The binder covered a surface made mostly of loops, with one short helical stretch, on a phospholipase/carboxylesterase/thioesterase domain-containing protein from Sordariomycetes. Leucines, phenylalanines and prolines made much of this patch oily, with aspartates and a glutamine alongside. Every structure and change in binding described here was computed, and none was measured.

Target sequence: MGRPPTTQDFLPILPSHPAYRPPPNSPPPTTCEPWITLIPPPSPPIRAILILLHGLGDTERPFAHVARNLSLPGVFCISLRGVSRLPSFLLPPGPADPSGQGGPEGFHWGDDLKFSAKGLDDDPGFAKAREWIVEKVIGQVLVGECKFEWGEVMMFGFGQGGSVALGVARGLEVSARVVDVTEGEKKDVNKRRTLKGVVSIGGALPPSMVPSVSARLKAKVPVLVCCGRQSQAVDEDAVDTLEEEFEKVKVVRWNKPDDGMPQNRDEMLPVMEWFADRLRGPSPWV

Starting binder, 87 residues: MARYARFFADEDPSLAELFLYLAELAQEIEESGDDALLEELGEGMREFRERSRNSPEFTSSLRDLFGILLRRYDALRRQFRARRARR

A model of the two together, with the target as the first chain:
């Protein structure tokens, strides 16, 4: 039974954000924004947390607007900023800005951004993002301080953010053959941290986040993947991998070619129906 | 183009290498304010689009980055048209 998080709850973890680089003489921060943007639900009680992960090269701001537009009853939304900065030469020019606002910024979730003769890698590794999201945002603050359960947390991601959401959710349900090195090393503690649900728009499970253990159980978290009818990111092989790794996978192929965010009622409907299904049943506040 | 050929020598560049060249060209135009290179950037953008069709090199990540570059190019075009109109 968790309490609503506040910006103060997140201040202690802010220096752990890999892209957080305050100037040397900066005073301590008084807010966690824009690194962590909080969007409380229109009305209490809190039924779930929804963490939103933007696409490669974007920021937390558009997903803050998405969260407000979703307006899911009892869902506390959190829009996270990506853990890595884009190099400046990849960004549009900033305005000449006397206020210090509107400088060009773009973030991503990858451990690096490597260009090679074979192209730009869709799976550069996501260890920084996983640690930030799992250990700091959810583990330390939402579960540790605010007393939420892992099963009260949902994730929503676009493109690379969707891939990270899927990979994070999968990794939380790896059979933790925890090295209980005390005397109970035979204690096969299966520490499944099953999320309430994951939505990925145009993102596939990254190969680097597929567990290496061959006889592992499928993850129980319900998964929705939405994509265009010609999606190269969510192709037949990507769907096969999702069905091998997750027990409950729903794939929606929109009647548009590319993997864009939903732009109309017909594209939004399956997403909203999926959320309604996730939120049906006993509230964690009962 | 002589500039394009000089940057890539005798190799056919990958799609990612072409993207990097175009991004650096856009940055050069922005920093110098010199619109003489804008035609070359436009030609490179069209070549990128042609080569990206059905290319396995055109990954989701590269598509996202190219979208950013395309908006950057459109902004440059508008900026320099406005300057010419005032002159």
């Amino acid at each position: 039974m968790g309490r609503p998080p506040t910006t103060q709850d997140f201040l202690p973890i802010l220096p752990s954000h890999p892209a957080y680089r305050p100037p040397p003489n900066s005073p301590p921060p008084t807010t966690c924004e824009p690194w962590i943007t909080l969007i409380p639900p229109p009305s209490p009680p809190i039924r779930a947390i929804l963490i939103l992960l933007h696409g490669l090269g974007d920021t937390e701001r558009p997903f803050a607007h998405v969260a407000r537009n979703l307006s899911l009853p009892g869902v506390f939304c959190i829009s996270l900023r990506g853990v890595s900065r884009l190099p400046s030469f990849l960004l549009p020019p900033g305005p000449a800005d006397p206020s210090g606002q509107g400088g060009p910024e773009g973030f991503h979730w990858g451990d690096d951004l490597k260009f090679s003769a074979k192209g730009l890698d869709d799976d550069p590794g996501f260890a920084k993002a996983r640690e930030w999201i799992v250990e700091k945002v959810i583990g330390q603050v939402l579960v540790g301080e605010c007393k939420f359960e892992w099963g009260e947390v949902m994730m929503f991601g676009f493109g690379q953010g969707g891939s990270v959401a899927l990979g994070v959710a999968r990794g939380l349900e790896v059979s933790a053959r925890v090295v209980d090195v005390t005397e109970g090393e035979k204690k096969d503690v299966n520490k499944r941290r099953t999320l309430k649900g994951v939505v990925s728009i145009g993102g596939a499970l990254p190969p680097s986040m597929v567990p290496s253990v061959s006889a592992r159980l499928k993850a129980k978290v319900p998964v929705l993947v939405c994509c265009g009818r010609q999606s190269q990111a969510v192709d037949e092989d990507a769907v096969d991998t999702l069905e091998e790794e997750f027990e409950k996978v729903k794939v929606v192929r929109w009647n548009k070619p590319d993997d864009g965010m939903p732009q109309n009622r017909d594209e939004m409907l399956p997403v909203m129906e999926w959320f309604a299904d996730r939120l049906r049943g006993p509230s964690p506040w009962v | 183009m002589a500039r394009y050929a000089r940057f890539f020598a005798d190799e056919d560049p990958s799609l990612a290498e072409l993207f990097l060249y175009l991004a650096e060209l856009a940055q050069e135009i922005e920093e110098s304010g010199d619109d003489a290179l804008l035609e070359e950037l436009g030609e490179g953008m069209r070549e990128f689009r042609e080569r990206s069709r059905n290319s396995p090199e055109f990954t989701s990540s590269l598509r996202d980055l190219f979208g950013i570059l395309l908006r950057r190019y459109d902004a440059l075009r508008r900026q320099f048209r406005a300057r010419r109109a005032r002159r």

Binder helix 2 lay against target F89, L90, F115 and G119. Helix 4 and the loop before it ran from target D122 past L56 to L91 and P92. Each design was compared with the template, the best binder up to that point.

The first design, L62I, changed a helix 4 leucine that grazed target F115 and L120. It was predicted to leave the binder holding the target less tightly. The isoleucine rested on L120, but binder T59 and S60 lost hydrogen bonds to target L120 and D122, respectively. Branching near the backbone may have disturbed the start of the helix.

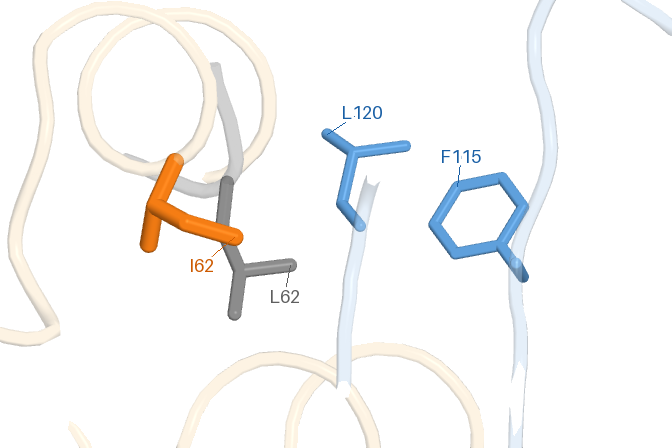
L62I beside target F115 and L120, with the old side chain gray, the new one orange and target residues blue. Dashes in these pictures mark polar contacts in a single prediction; the discussion ignores those that don't recur across predictions.

F19M+T59S altered a helix 2 ring lying against target L90 and F115, and a loop threonine hydrogen-bonded to target D122 and the L120 backbone. Predicted binding was severely impaired, and the binder could not be placed reliably. Methionine lacks the flat ring and serine the methyl group, so either swap could have loosened the fit.

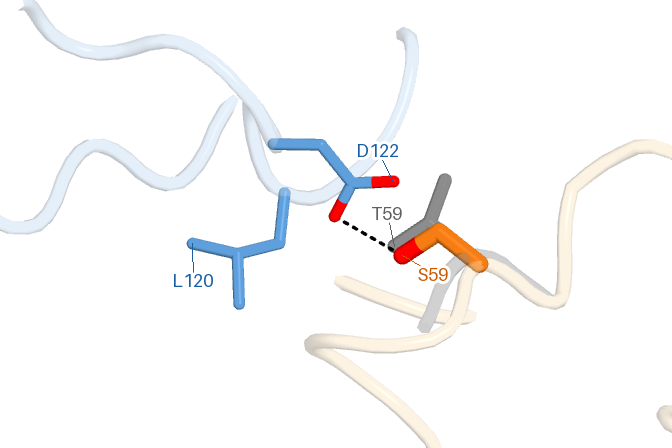
T59S with target L120 and D122.

A16I+F19V replaced the helix 2 alanine touching target G119, along with the same phenylalanine. Computed binding came out far weaker than the template's, with no dependable pose. Valine may have been too short to span target L90 and F115, though the isoleucine's share was unknown.

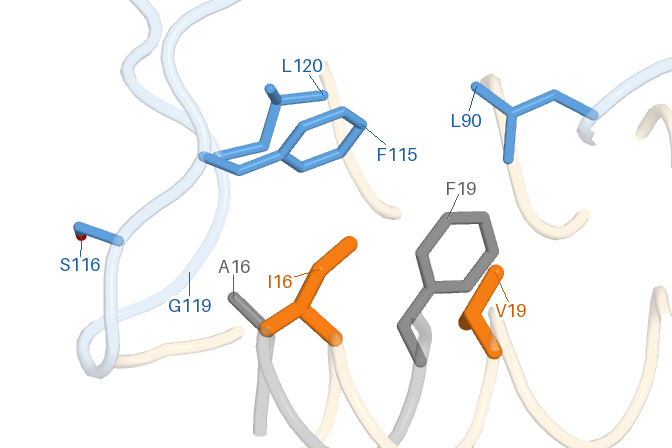
A16I+F19V near target L90, F115 and G119.

In L20M+L65R, the helix 2 leucine had contacted target F89 and F115, and the helix 4 leucine target L56, L86, F115 and L120. The pair was expected to leave the binder gripping much less tightly, and no clear arrangement emerged. Burying a charge among oily side chains is costly, making arginine the likelier, though unproven, cause.

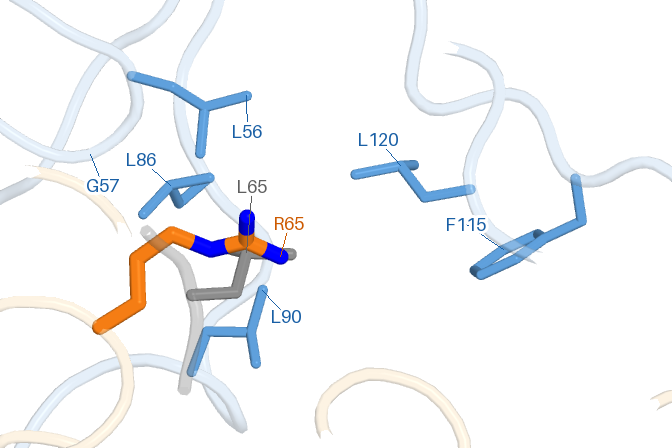
L65R among target L56, L86, F115 and L120.

L62F+D64G changed two helix 4 residues with only glancing contacts, L62 to target F115 and L120, and D64 to target L56. Modelled binding was greatly impaired and the pose uncertain. The ring may have crowded the interface, or glycine may have destabilized the helix.

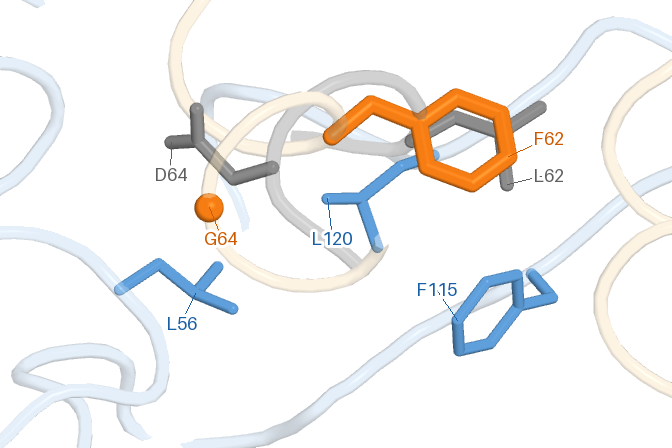
L62F+D64G with target L56, F115 and L120.

T59R acted alone on the loop threonine that bonded to target D122 and the L120 backbone. Predicted binding came out weaker than for the template. The arginine formed a salt bridge with D122 and binder E57 reached target G119, but the threonine's hydrogen bonds vanished, as did the one from binder S60 to D122. An exposed charge pair seemed a poor substitute for those close bonds.

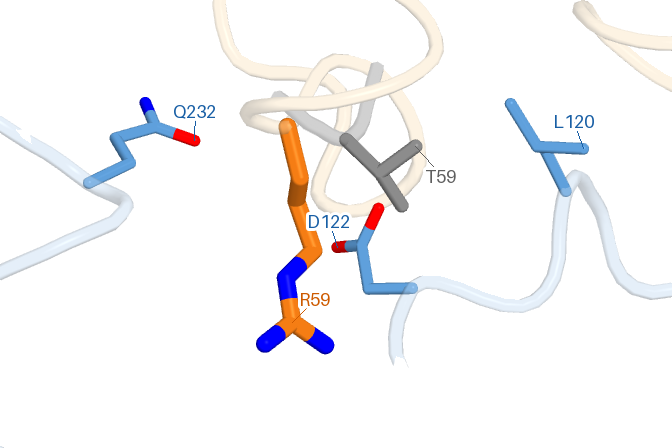
T59R near target L120, D122 and Q232.

D64F put a ring in place of the helix 4 aspartate that brushed target L56. It was predicted to leave the binder bound far less tightly, without a trustworthy pose. So slight an original contact explained little, though the site may have needed the aspartate's size or charge.

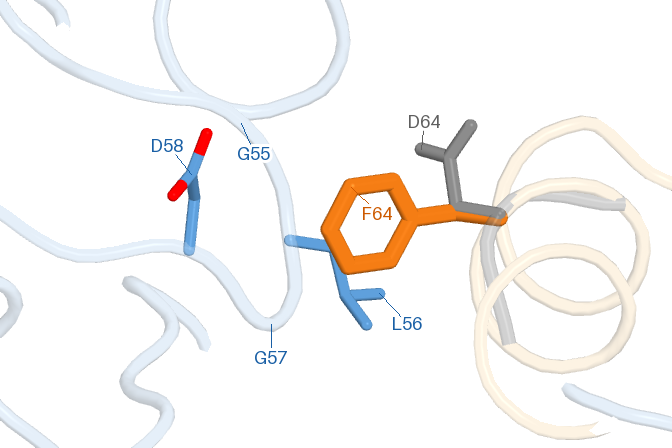
D64F laid onto the earlier design's pose, beside target G55, L56, G57 and D58.

F19L+S61R changed the ring against target L90 and F115 and the serine near the start of helix 4, which touched target L120 and hydrogen-bonded to D122 through both backbone and side chain. Binding was predicted to be badly impaired, and the binder found no settled position. Arginine may have been too long for the serine's close fit.

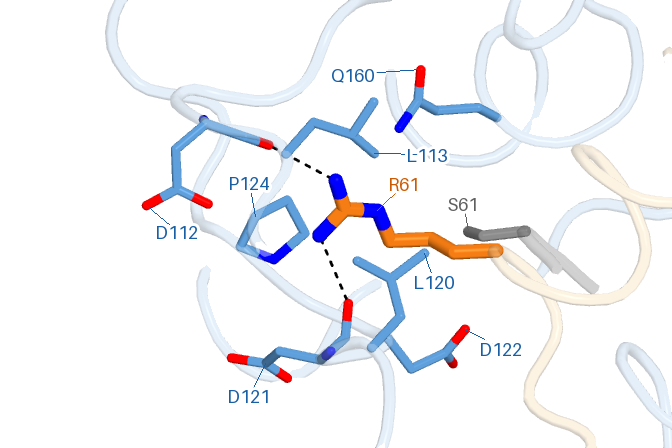
S61R among target L113, L120, D121 and D122.

F19L was then tried alone at the contact with target L90 and F115. Computed binding came out weaker than the template's, again with an unreliable pose. Oiliness alone apparently could not replace the broad aromatic face. The drop was smaller than with F19L+S61R, suggesting that S61R had carried its own cost.

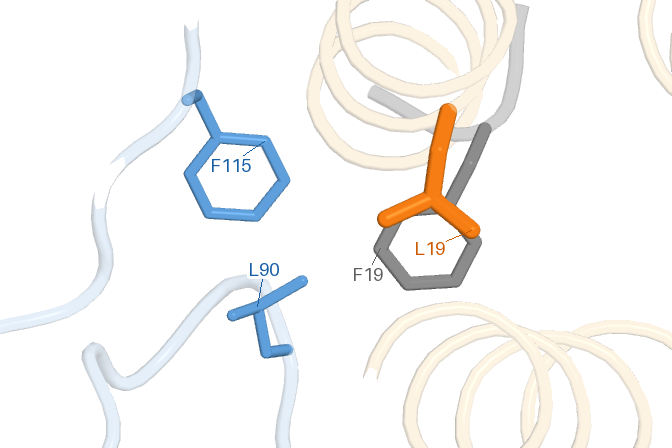
F19L next to target L90 and F115.

A23L+L65E replaced the helix 2 alanine against target F89 and the leucine nestled among target L56, L86, F115 and L120. The swaps left the modelled binder attached much less tightly, and its placement was unresolved. Both charges had now fared poorly at binder position 65, consistent with a nonpolar site, although each came with a second swap.

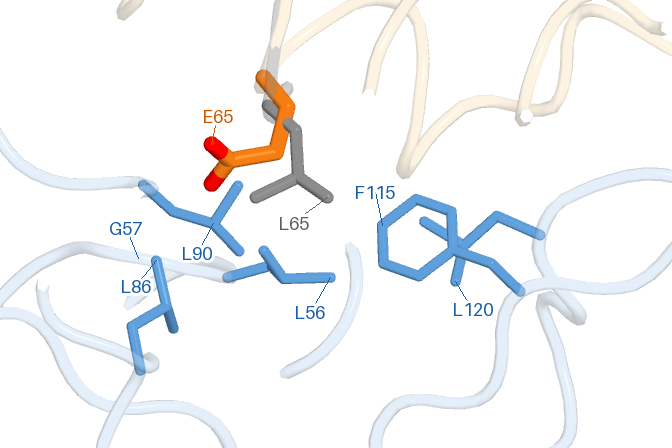
L65E laid onto the earlier design's pose, among target L56, L86, F115 and L120.

A16V+R72W changed the alanine on target G119 and a helix 4 arginine that lay against target L91 and P92 and hydrogen-bonded to the F89 and L91 backbone. Predicted binding improved, and this design became the template. The valine reached F115 as well as G119, while the tryptophan kept the L91 and P92 contacts without the hydrogen bonds. Binder A23 eased away from target F89. Extra nonpolar burial plausibly outweighed these losses, but the credit could not be divided.

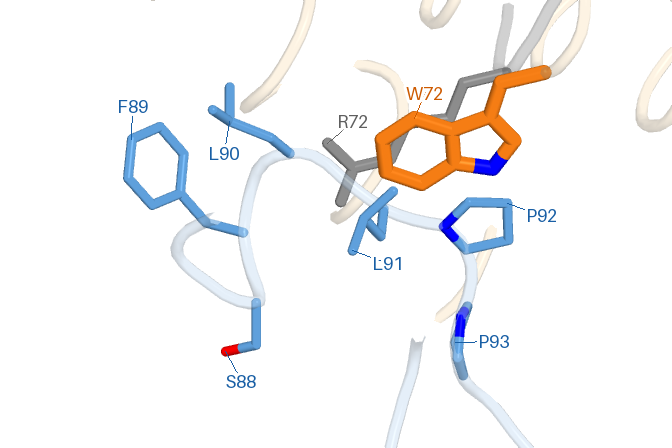
R72W beside target F89, L91 and P92.

R81A shortened an arginine late in helix 4 that had no lasting contact with the target. Modelled binding came out about equal to the template's, and the swap was not kept. The alanine made no steady contact either, as expected outside the interface.

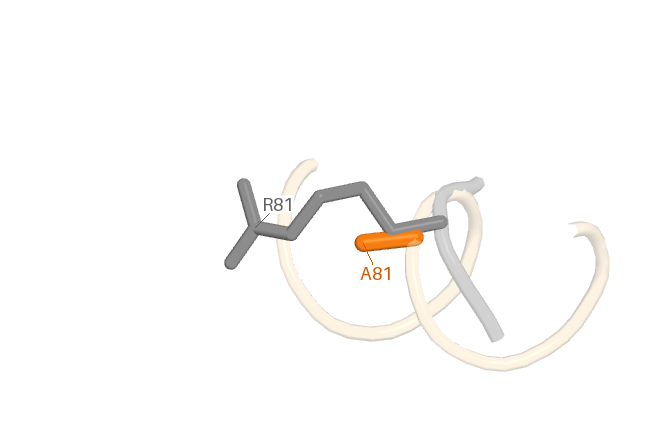
R81A, with no target residue close enough to be drawn.

E17Q+W72Y changed a helix 2 glutamate with no persistent target contact and the tryptophan on target L91 and P92. The binder was predicted to hold on far less tightly. The glutamine stayed clear of the target, and the tyrosine retained only P92. The smaller ring offered the simplest explanation, though losing the glutamate's charge could also have mattered.

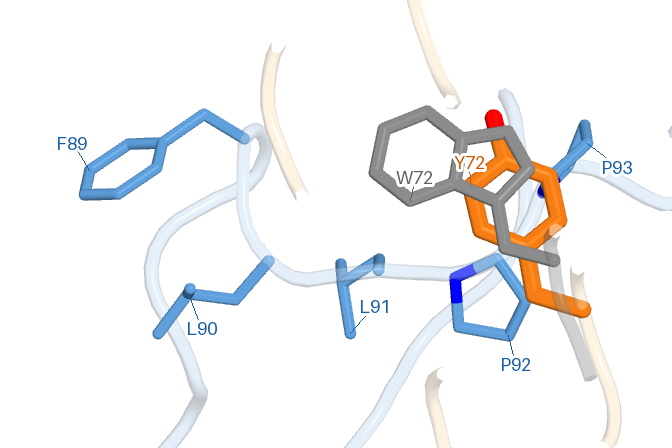
W72Y near target L91 and P92.

L20N+D64Q replaced the leucine against target F89 and F115 and the aspartate skimming target L56. Computed binding was heavily impaired, with no credible pose. Asparagine likely suited two phenylalanines poorly, but the glutamine could not be ruled out.

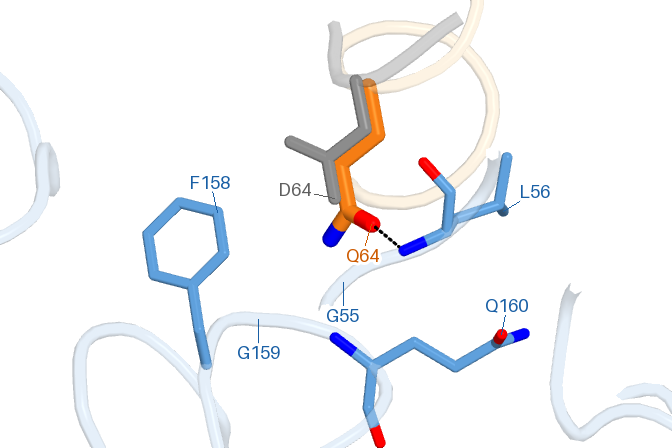
D64Q near target G55, L56 and F158.

A23N changed the helix 2 alanine, which by then only brushed target F89 and L90. Predicted binding came out stronger than for the template, and the swap was carried forward. The asparagine touched the same residues just as lightly, so the contacts did not explain the gain.

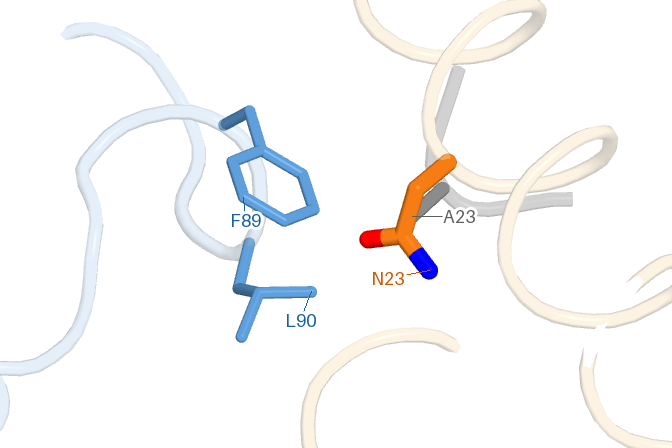
A23N beside target F89 and L90.

S60P+S61T changed the two serines opening helix 4. Both hydrogen-bonded to target D122, S60 through its backbone, and S61 also touched target L120. The pair was predicted to leave the binder bound more tightly, and this design became the template. Proline gave up the backbone bond but met target A233. Threonine kept both bonds to D122 and fitted against target L56, L120 and D122.

Elsewhere, binder Q27 bonded to the target F89 backbone, the binder F58 backbone bonded to target Q232, and binder L62 settled against target L120. Binder T59 lost its bond to L120, and binder L65 left target L86 and L90. Proline may have stiffened the helix start while threonine's methyl filled space, though neither was tested alone.

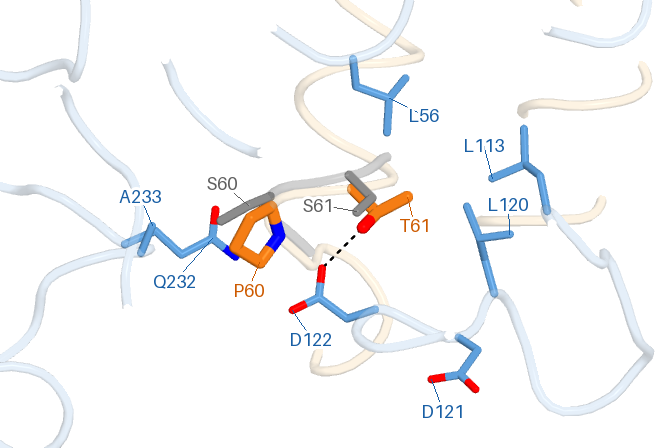
S60P+S61T with target L56, L120, D122 and A233.

D12R+D64T changed a loop aspartate with no steady target contact and the aspartate grazing target L56. Modelled binding was impaired. The arginine remained unengaged, and the threonine pressed against L56. Binder R63 traded a salt bridge with target D259 for a hydrogen bond to Q232, while binder F58 and L62 lost their holds on target Q232 and L120. A local gain may have shifted the neighbors, though D12R could have contributed.

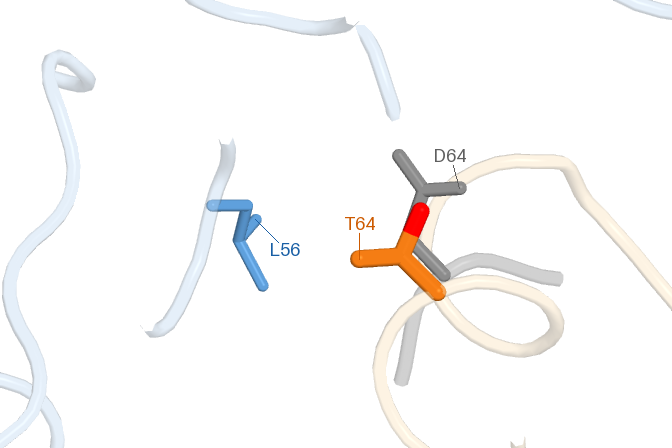
D64T next to target L56.

The best design carried A16V+A23N+S60P+S61T+R72W. It was predicted to bind far better than the starting binder, with a confidently modelled interface.

Final sequence: MARYARFFADEDPSLVELFLYLNELAQEIEESGDDALLEELGEGMREFRERSRNSPEFTPTLRDLFGILLRWYDALRRQFRARRARR

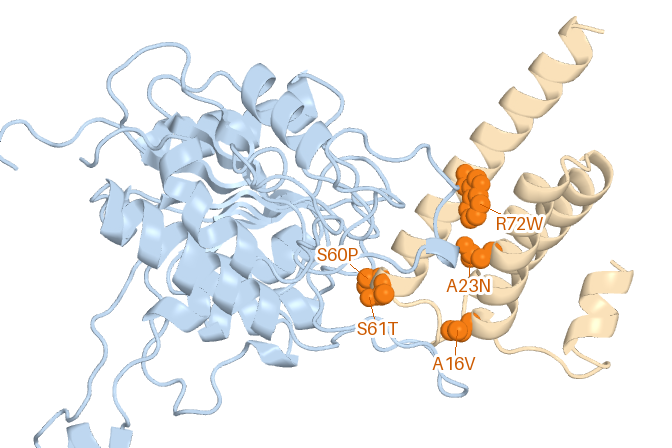
The whole final complex, with the target pale blue, the binder pale orange and side chains that differ from the start as orange spheres.

The predictions favored a nonpolar center around target F89, L90, F115 and L56, supplied by an aromatic ring at binder position 19, leucines at 20 and 65, and valine at 16. At one edge they favored tryptophan at binder 72 over target L91 and P92. At the other they favored proline at binder 60 and small hydroxyl-bearing residues at 59 and 61 beside target D122, with binder R63 paired to target D259. Asparagine at binder 23 helped for unclear reasons, and position 81 tolerated alanine.

The predictions argued against shrinking the rings at binder 19 or 72, charging 65, making 20 polar, or placing arginine at 59 or 61, although only F19L and T59R among these were tested singly. They also favored leaving binder L62 and D64 alone, since every design that changed either had weaker predicted binding, however slight their starting contacts had looked.